# A nanobody interface with a *Theileria* prefoldin subunit

The target was a prefoldin subunit from *Theileria*.

Target sequence: MTSVDAMKATMKRLEKERVTLLGQMEDVSQDSSEHRLVLKNLSKLPSDRKCYRIIGGVAVERTVEEVMPSLASHADMLDQLREKLKGHLDTLNTEINKLGESLQNTIKQQQSSN

Starting nanobody, numbered sequentially along the chain: QVQLQESGGGLVQAGGSLRLSCAASGSTINSGLLTWYRQAPGKQREWVATMYRGEYLFYASSVEGRFTLSRDNAKNTVYLQMNSLKPEDTAVYYCNLYRGFSDYWGQGTQVTVSS

Co-folded model of the target and the binder:
Amino acid sequence: MTSVDAMKATMKRLEKERVTLLGQMEDVSQDSSEHRLVLKNLSKLPSDRKCYRIIGGVAVERTVEEVMPSLASHADMLDQLREKLKGHLDTLNTEINKLGESLQNTIKQQQSSN
Amino acid sequence: QVQLQESGGGLVQAGGSLRLSCAASGSTINSGLLTWYRQAPGKQREWVATMYRGEYLFYASSVEGRFTLSRDNAKNTVYLQMNSLKPEDTAVYYCNLYRGFSDYWGQGTQVTVSS
Repeated sequence: MTSVDAMKATMKRLEKERVTLLGQMEDVSQDSSEHRLVLKNLSKLPSDRKCYRIIGGVAVERTVEEVMPSLASHADMLDQLREKLKGHLDTLNTEINKLGESLQNTIKQQQSSN
Repeated sequence: QVQLQESGGGLVQAGGSLRLSCAASGSTINSGLLTWYRQAPGKQREWVATMYRGEYLFYASSVEGRFTLSRDNAKNTVYLQMNSLKPEDTAVYYCNLYRGFSDYWGQGTQVTVSS
């Protein structure tokens, strides 16, 4: 296996990791959007409005003001996860760019040595 | 492809009960917002009840205490149990799923409550 072949194999792996990471970020964004939509709708209701949460298969009575903090906390955690995934994506993009430059330079050196 | 199919509508006398079903395919009922709406002739569509992520249940004030959401995960189906029905509950009932930034609608089932 040549060093060019090894770099190409690594590039393919990194590109696949990037696709996976983008999919994870999309899933987190969808979940966050849904949480925030629910929070927006609940903010229009009286704070003492009855609602229910299913716990262990049983519907437990709550109020809007009781469920909103939990939903807000989950939305915040999803946004923090999205930021963490973005940081991983930035690192991965940097690695891909550096490897692409190394690959290009190695190819040029091989062509110049001929 | 997400598809929703409502069933269980019909004619019932005031004070009676019906159970509506919303069977889903192409998506689990335990994700997103699964909402029942109703629309009477000449009126705007009215929110009835929502199940969020199979975990949270919300009801319009007009149906609170009379209508109950439930689910059967094995059948991927959400139920709307409607008790103490009134003539003003007469409408076409629609099931909606919001997921993936898109709305999916069933075709509706007619509920008619006679006085």

All structures and binding effects described here came from computation rather than measurement.

## CDR2 and neighbouring CDR1

The E55L substitution in CDR2 was predicted to be roughly neutral for affinity. Glutamate and leucine both formed a backbone hydrogen bond with target Ile54, an interaction that needs no particular side chain. The starting design remained the baseline.

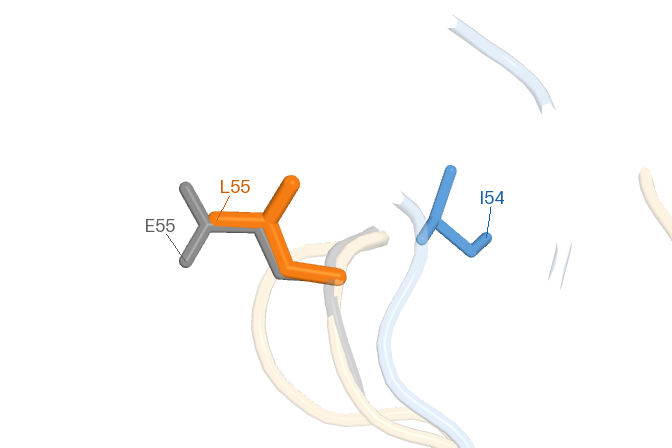
E55L near target Ile54, with the old side chain in gray, the new one in orange and the target in blue. Each close-up shows one of several predicted models, with close polar atoms joined by dashes; the discussion ignores those that don't recur across predictions.

L33F, E55I and Y56W together were expected to weaken binding. In the baseline, CDR1 Leu33 lay against target Glu34 and Val38, and CDR2 Tyr56 against target Arg53, Val67 and Leu71. The mutant docked differently, with Phe33 on target His74, Met77 and Leu78, Trp56 on Gln24, Leu81 and Leu85, and Ile55 grazing Gln24. The larger rings may not have fitted the original site, and the mutations were dropped.

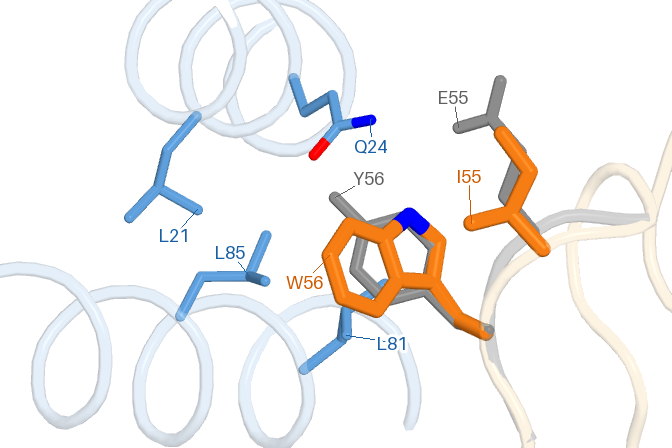
Y56W and E55I near target Gln24, Leu81 and Leu85, with the baseline superimposed on the variant's pose.

Once Y56W and L57I were introduced, the binder was predicted to bind far more loosely, and could not be placed reliably. Its Leu57 had lain against target Tyr52 and Ile54 while pairing with the Tyr52 backbone. Isoleucine could in principle keep that pairing, but its branching or the bulk of Trp56 may have disturbed the fit.

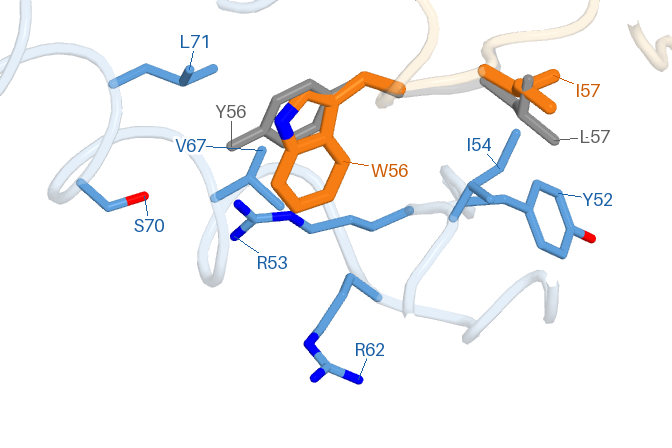
Y56W and L57I near target Tyr52, Arg53, Ile54, Val67 and Leu71.

According to the prediction, Y56M with Y59K made the binder much worse at holding the target. No dependable arrangement emerged. Both mutations removed CDR2 rings, including that of Tyr59, which had rested on target Tyr52. Flexible side chains may have been poor substitutes for these flat surfaces.

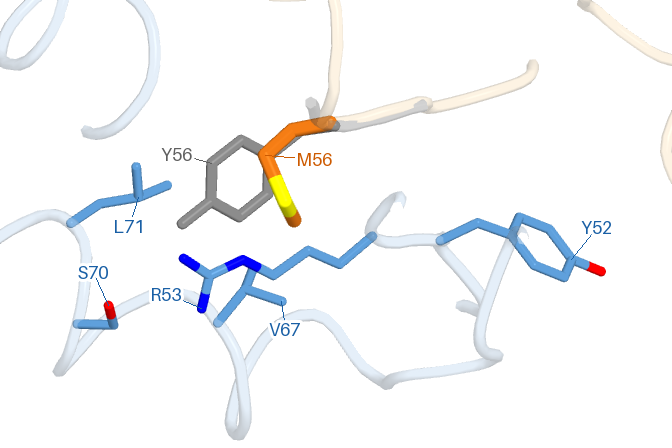
Y56M near target Arg53, Val67 and Leu71, with the variant superimposed on the baseline pose.

With L33H, Y52L and E55I, the modelled binder appeared to bind much less tightly, and its position became uncertain. The binder's Tyr52 had covered target Glu34, His35 and Val38 and hydrogen bonded to His35. Losing that ring, or placing polar histidine beside target Val38, could have been responsible.

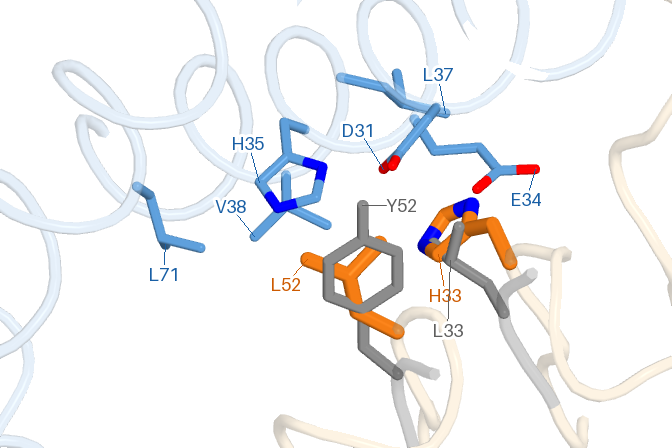
Y52L and L33H near target Glu34, His35, Leu37 and Val38.

Owing to L33A and Y52R, the predicted complex weakened. The binder shifted to another pose, where Arg52 formed salt bridges with target Asp27 and Asp31 and touched Val28, while Ala33 only brushed His74 and Met77. The new charge pairs apparently did not compensate for leaving the surface around target Val38.

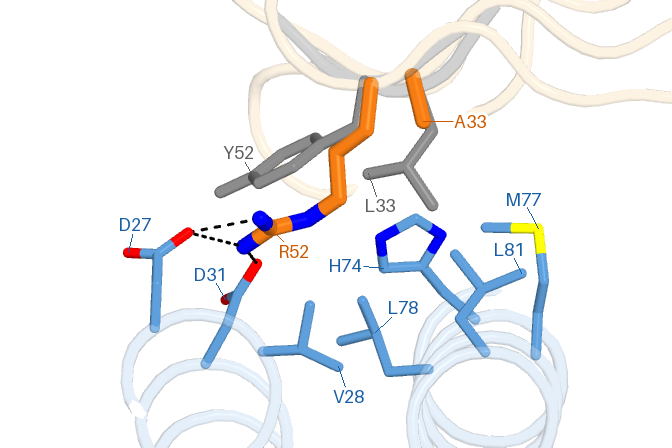
Y52R and L33A near target Asp27, Asp31, His74 and Met77, with the baseline superimposed on the variant's pose.

The Y52F and E55I substitutions were predicted to enhance affinity. Phe52 gave up the hydrogen bonds to target His35 but stayed against Glu34, His35 and Val38, and also reached Leu71. Ile55 kept its backbone bond and added contact with target Arg53. A nonpolar ring plausibly suited the site between target Val38 and Leu71, although neither mutation was tested alone. Both entered the baseline.

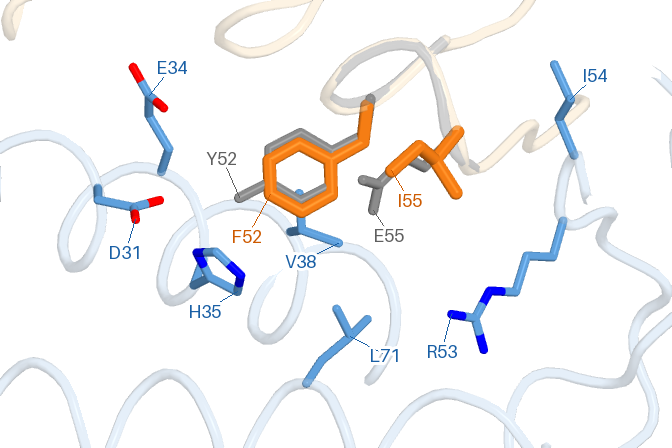
Y52F and E55I near target His35, Val38, Arg53, Ile54 and Leu71.

## Positions across the three loops

G32I, R53P and G100A were expected to weaken binding severely, and yielded no trustworthy complex. In the baseline, the binder's Arg53 formed salt bridges with target Asp31 and Glu34, while Gly32 in CDR1 and Gly100 in CDR3 lay at the margin of Glu34. Proline removed the charge, and all three mutations may have restricted the loops.

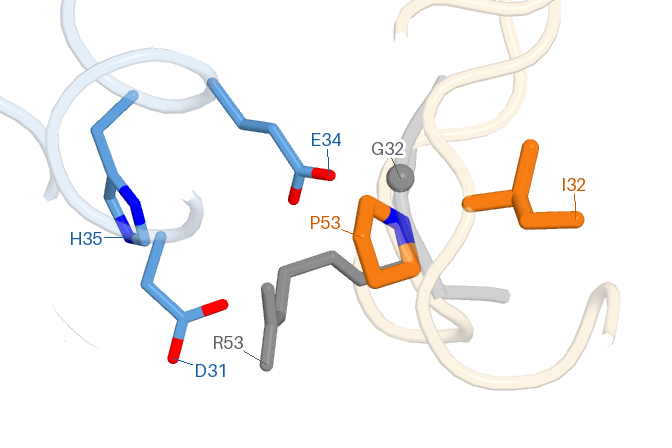
R53P and G32I near target Asp31, Glu34 and His35.

Once G54V was made in CDR2, the binder was predicted to bind more loosely. Valine, like glycine, scarcely reached target Ile54, and the binder's Leu33 lost contact with target Glu34. A branched residue may have strained a turn that suited glycine, so Gly54 stayed.

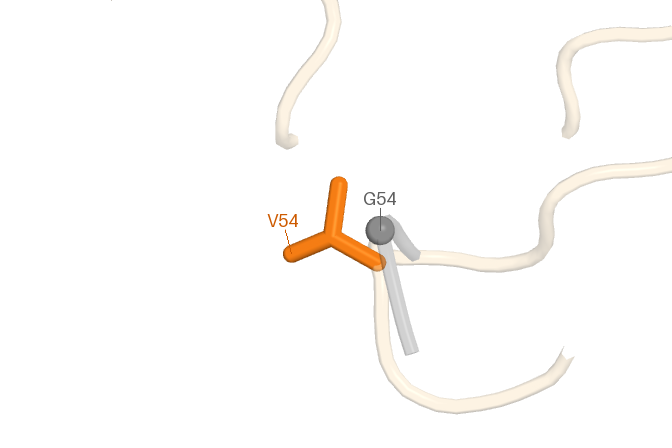
G54V, with no target residue close enough to be drawn.

According to the prediction, F58H with F101V left the binder far worse at holding the target, with no reliable docking. CDR2 Phe58 had occupied a hydrophobic patch formed by target Val38, Leu42 and Cys51, and CDR3 Phe101 had lain along target Ser29, Gln30 and Ser33. Histidine was probably too polar for the former, or valine too short for the latter.

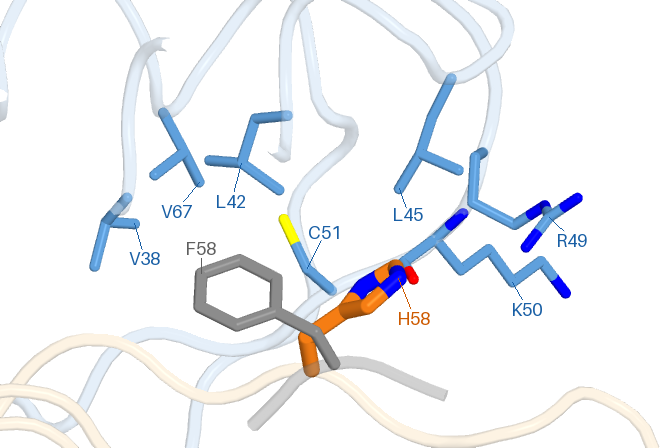
F58H near target Val38, Leu42 and Cys51.

With Y59T and G100R, the modelled binder appeared to bind far less tightly and found no convincing position. Tyr59 had rested on target Tyr52 and made a backbone-mediated hydrogen bond with target Arg49. Threonine could hardly reproduce the ring contact, though its effect could not be separated from that of Arg100.

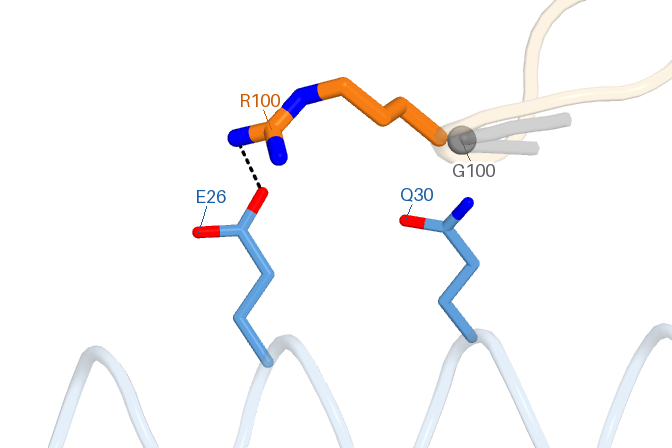
G100R near target Glu26 and Gln30.

Owing to L33F alone, the predicted complex weakened drastically and could no longer be modelled with confidence. Leu33 had fitted against target Glu34, Leu37 and Val38. Because phenylalanine is also hydrophobic, size or shape was the likely problem. None of these mutations was retained.

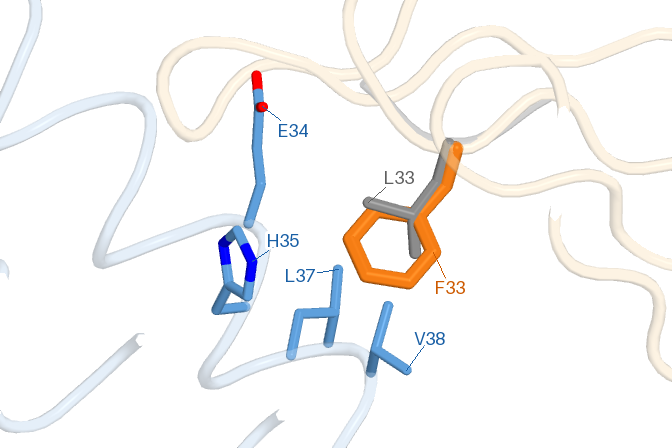
L33F near target Glu34, Leu37 and Val38, with the variant superimposed on the baseline pose.

## CDR3 and the adjoining contacts

The F101Y substitution was predicted to enhance affinity. The ring remained against target Gln30 and Ser33 and gained a hydrogen bond to the Ser29 backbone, while the binder's Gly100 gained a backbone hydrogen bond to target Glu34. The added hydroxyl probably suited this polar stretch of helix. Tyr101 joined the baseline.

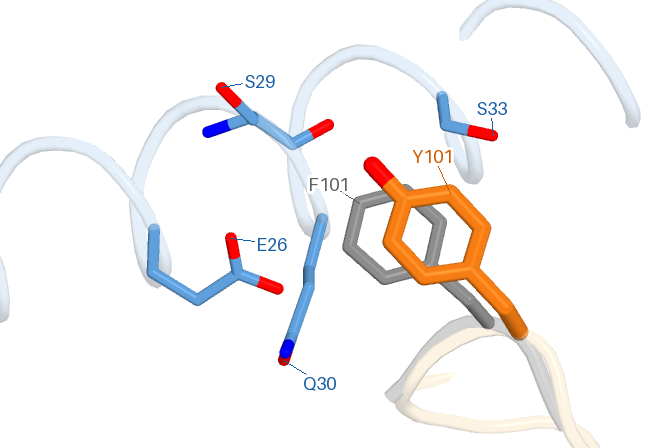
F101Y near target Ser29, Gln30 and Ser33.

L33V with the reversion Y101F was expected to weaken binding. Val33 kept leucine's contacts and touched target Leu37, framework Trp47 reached target Leu45, and Tyr98 bonded to target Ser33. However, the hydrogen bonds of positions 100 and 101 disappeared. This agreed with the preceding design, although valine may also have contributed.

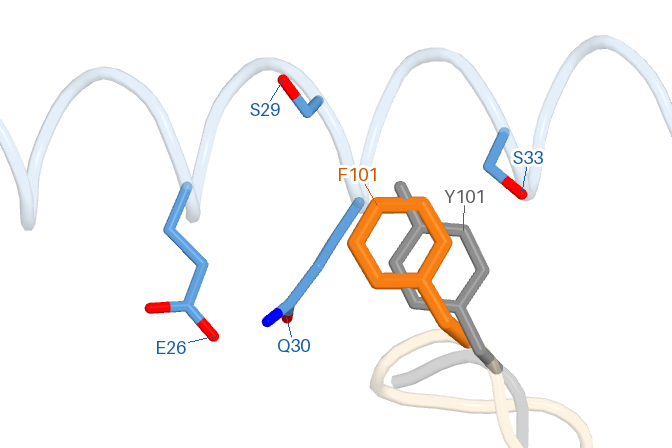
Y101F near target Ser29, Gln30 and Ser33.

Once Y98F was introduced in CDR3, the binder was predicted to bind more loosely. Tyrosine had touched target Glu34 and Leu37, whereas phenylalanine touched only Leu37. A ring with some polarity may have been preferable beside the acidic residue, and Tyr98 stayed in the baseline.

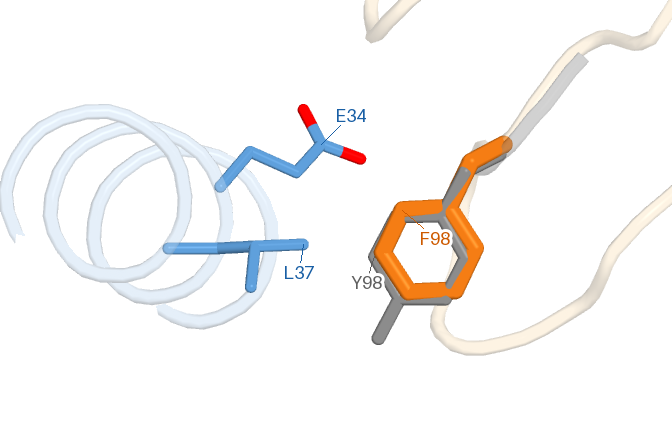
Y98F near target Glu34 and Leu37.

According to the prediction, F58W with G100R made the binder worse at holding the target. Trp58 covered the same patch as phenylalanine. Arg100 added a salt bridge with target Asp27 and a hydrogen bond with Gln30, and the binder's Arg53 regained a salt bridge with target Glu34. Tyr101, however, lost its bond to target Ser29, possibly through crowding. The pair was discarded.

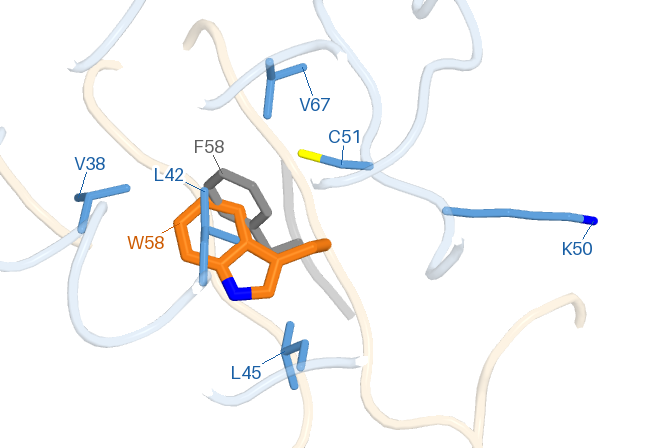
F58W near target Val38, Leu42 and Cys51.

With R99Q and G100Y, the modelled binder appeared to bind much less tightly. Position 99 stayed peripheral, and Tyr100 leaned on target Gln30, with the backbone hydrogen bond moving there from Glu34. The binder's Arg53 again paired with target Glu34. These contacts did not explain so large a decline, though lost positive charge or loop flexibility might have mattered. Neither mutation was kept.

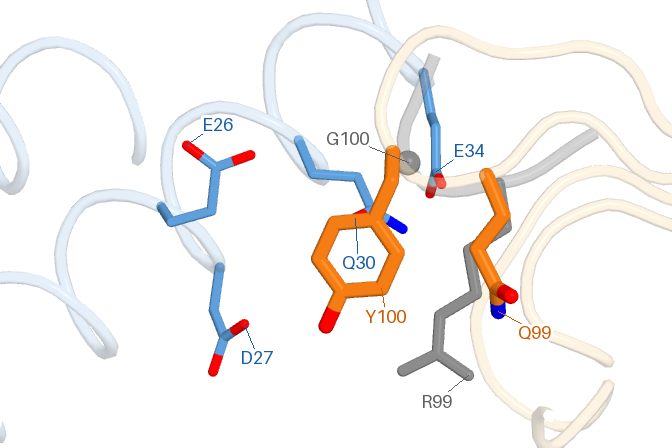
G100Y and R99Q near target Asp27, Gln30 and Glu34.

Owing to R53K, I55R and Y98H, the predicted complex strengthened. Lys53 kept arginine's contacts with target Asp31 and His35 and added a salt bridge with Glu34. Arg55 preserved the backbone bond to target Ile54, and framework Trp47 reached target Leu45. His98, like Phe98, touched only target Leu37, so losing the Glu34 contact did not preclude improvement. Positive charge plausibly suited the acidic helix, but no mutation could be credited individually. All three were adopted.

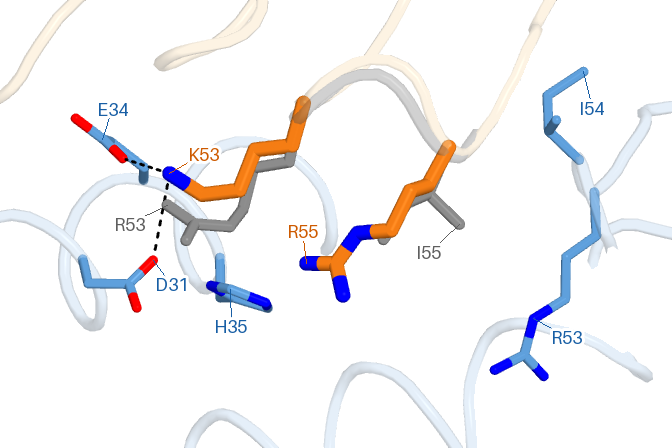
R53K and I55R near target Asp31, Glu34, His35, Arg53 and Ile54.

## The interface as a whole

The best design carried Y52F, R53K, E55R, Y98H and F101Y. It was predicted to bind far better than the starting nanobody, with a confidently modelled interface.

Final sequence: QVQLQESGGGLVQAGGSLRLSCAASGSTINSGLLTWYRQAPGKQREWVATMFKGRYLFYASSVEGRFTLSRDNAKNTVYLQMNSLKPEDTAVYYCNLHRGYSDYWGQGTQVTVSS

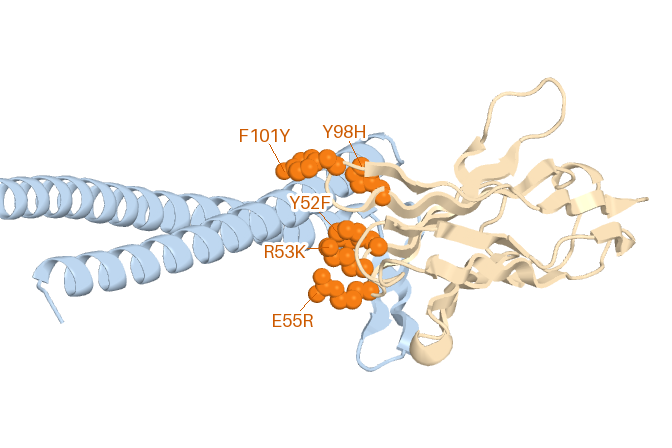
The final complex, with the target in pale blue, the binder in pale orange and the changed side chains as orange spheres.

The predictions favored a binder that paired CDR2 with the target strand at Tyr52 and Ile54 while covering the adjacent helix. Binder positions 55 and 57 supplied the backbone pairing, and position 55 accepted varied side chains. Tyr56, Leu57 and Tyr59 provided the surrounding contacts, with framework Glu64 against target Lys50 and Tyr52. Around target Val38, the preferred binder residues were a moderately sized aliphatic at 33 and phenylalanines at 52 and 58.

Along the polar part of the helix, the predictions favored a positive residue at binder position 53 facing target Asp31 and Glu34, a ring with some polarity at 98, and tyrosine at 101 to reach the target's Ser29 backbone.

They most directly disfavored phenylalanine at binder positions 33 and 98 and valine at 54. Designs that replaced Tyr56, Tyr59, Phe58 or Gly100, or removed the ring at 52, also fared worse, although those mutations always came in combination. Additional salt bridges did not by themselves ensure better predicted binding.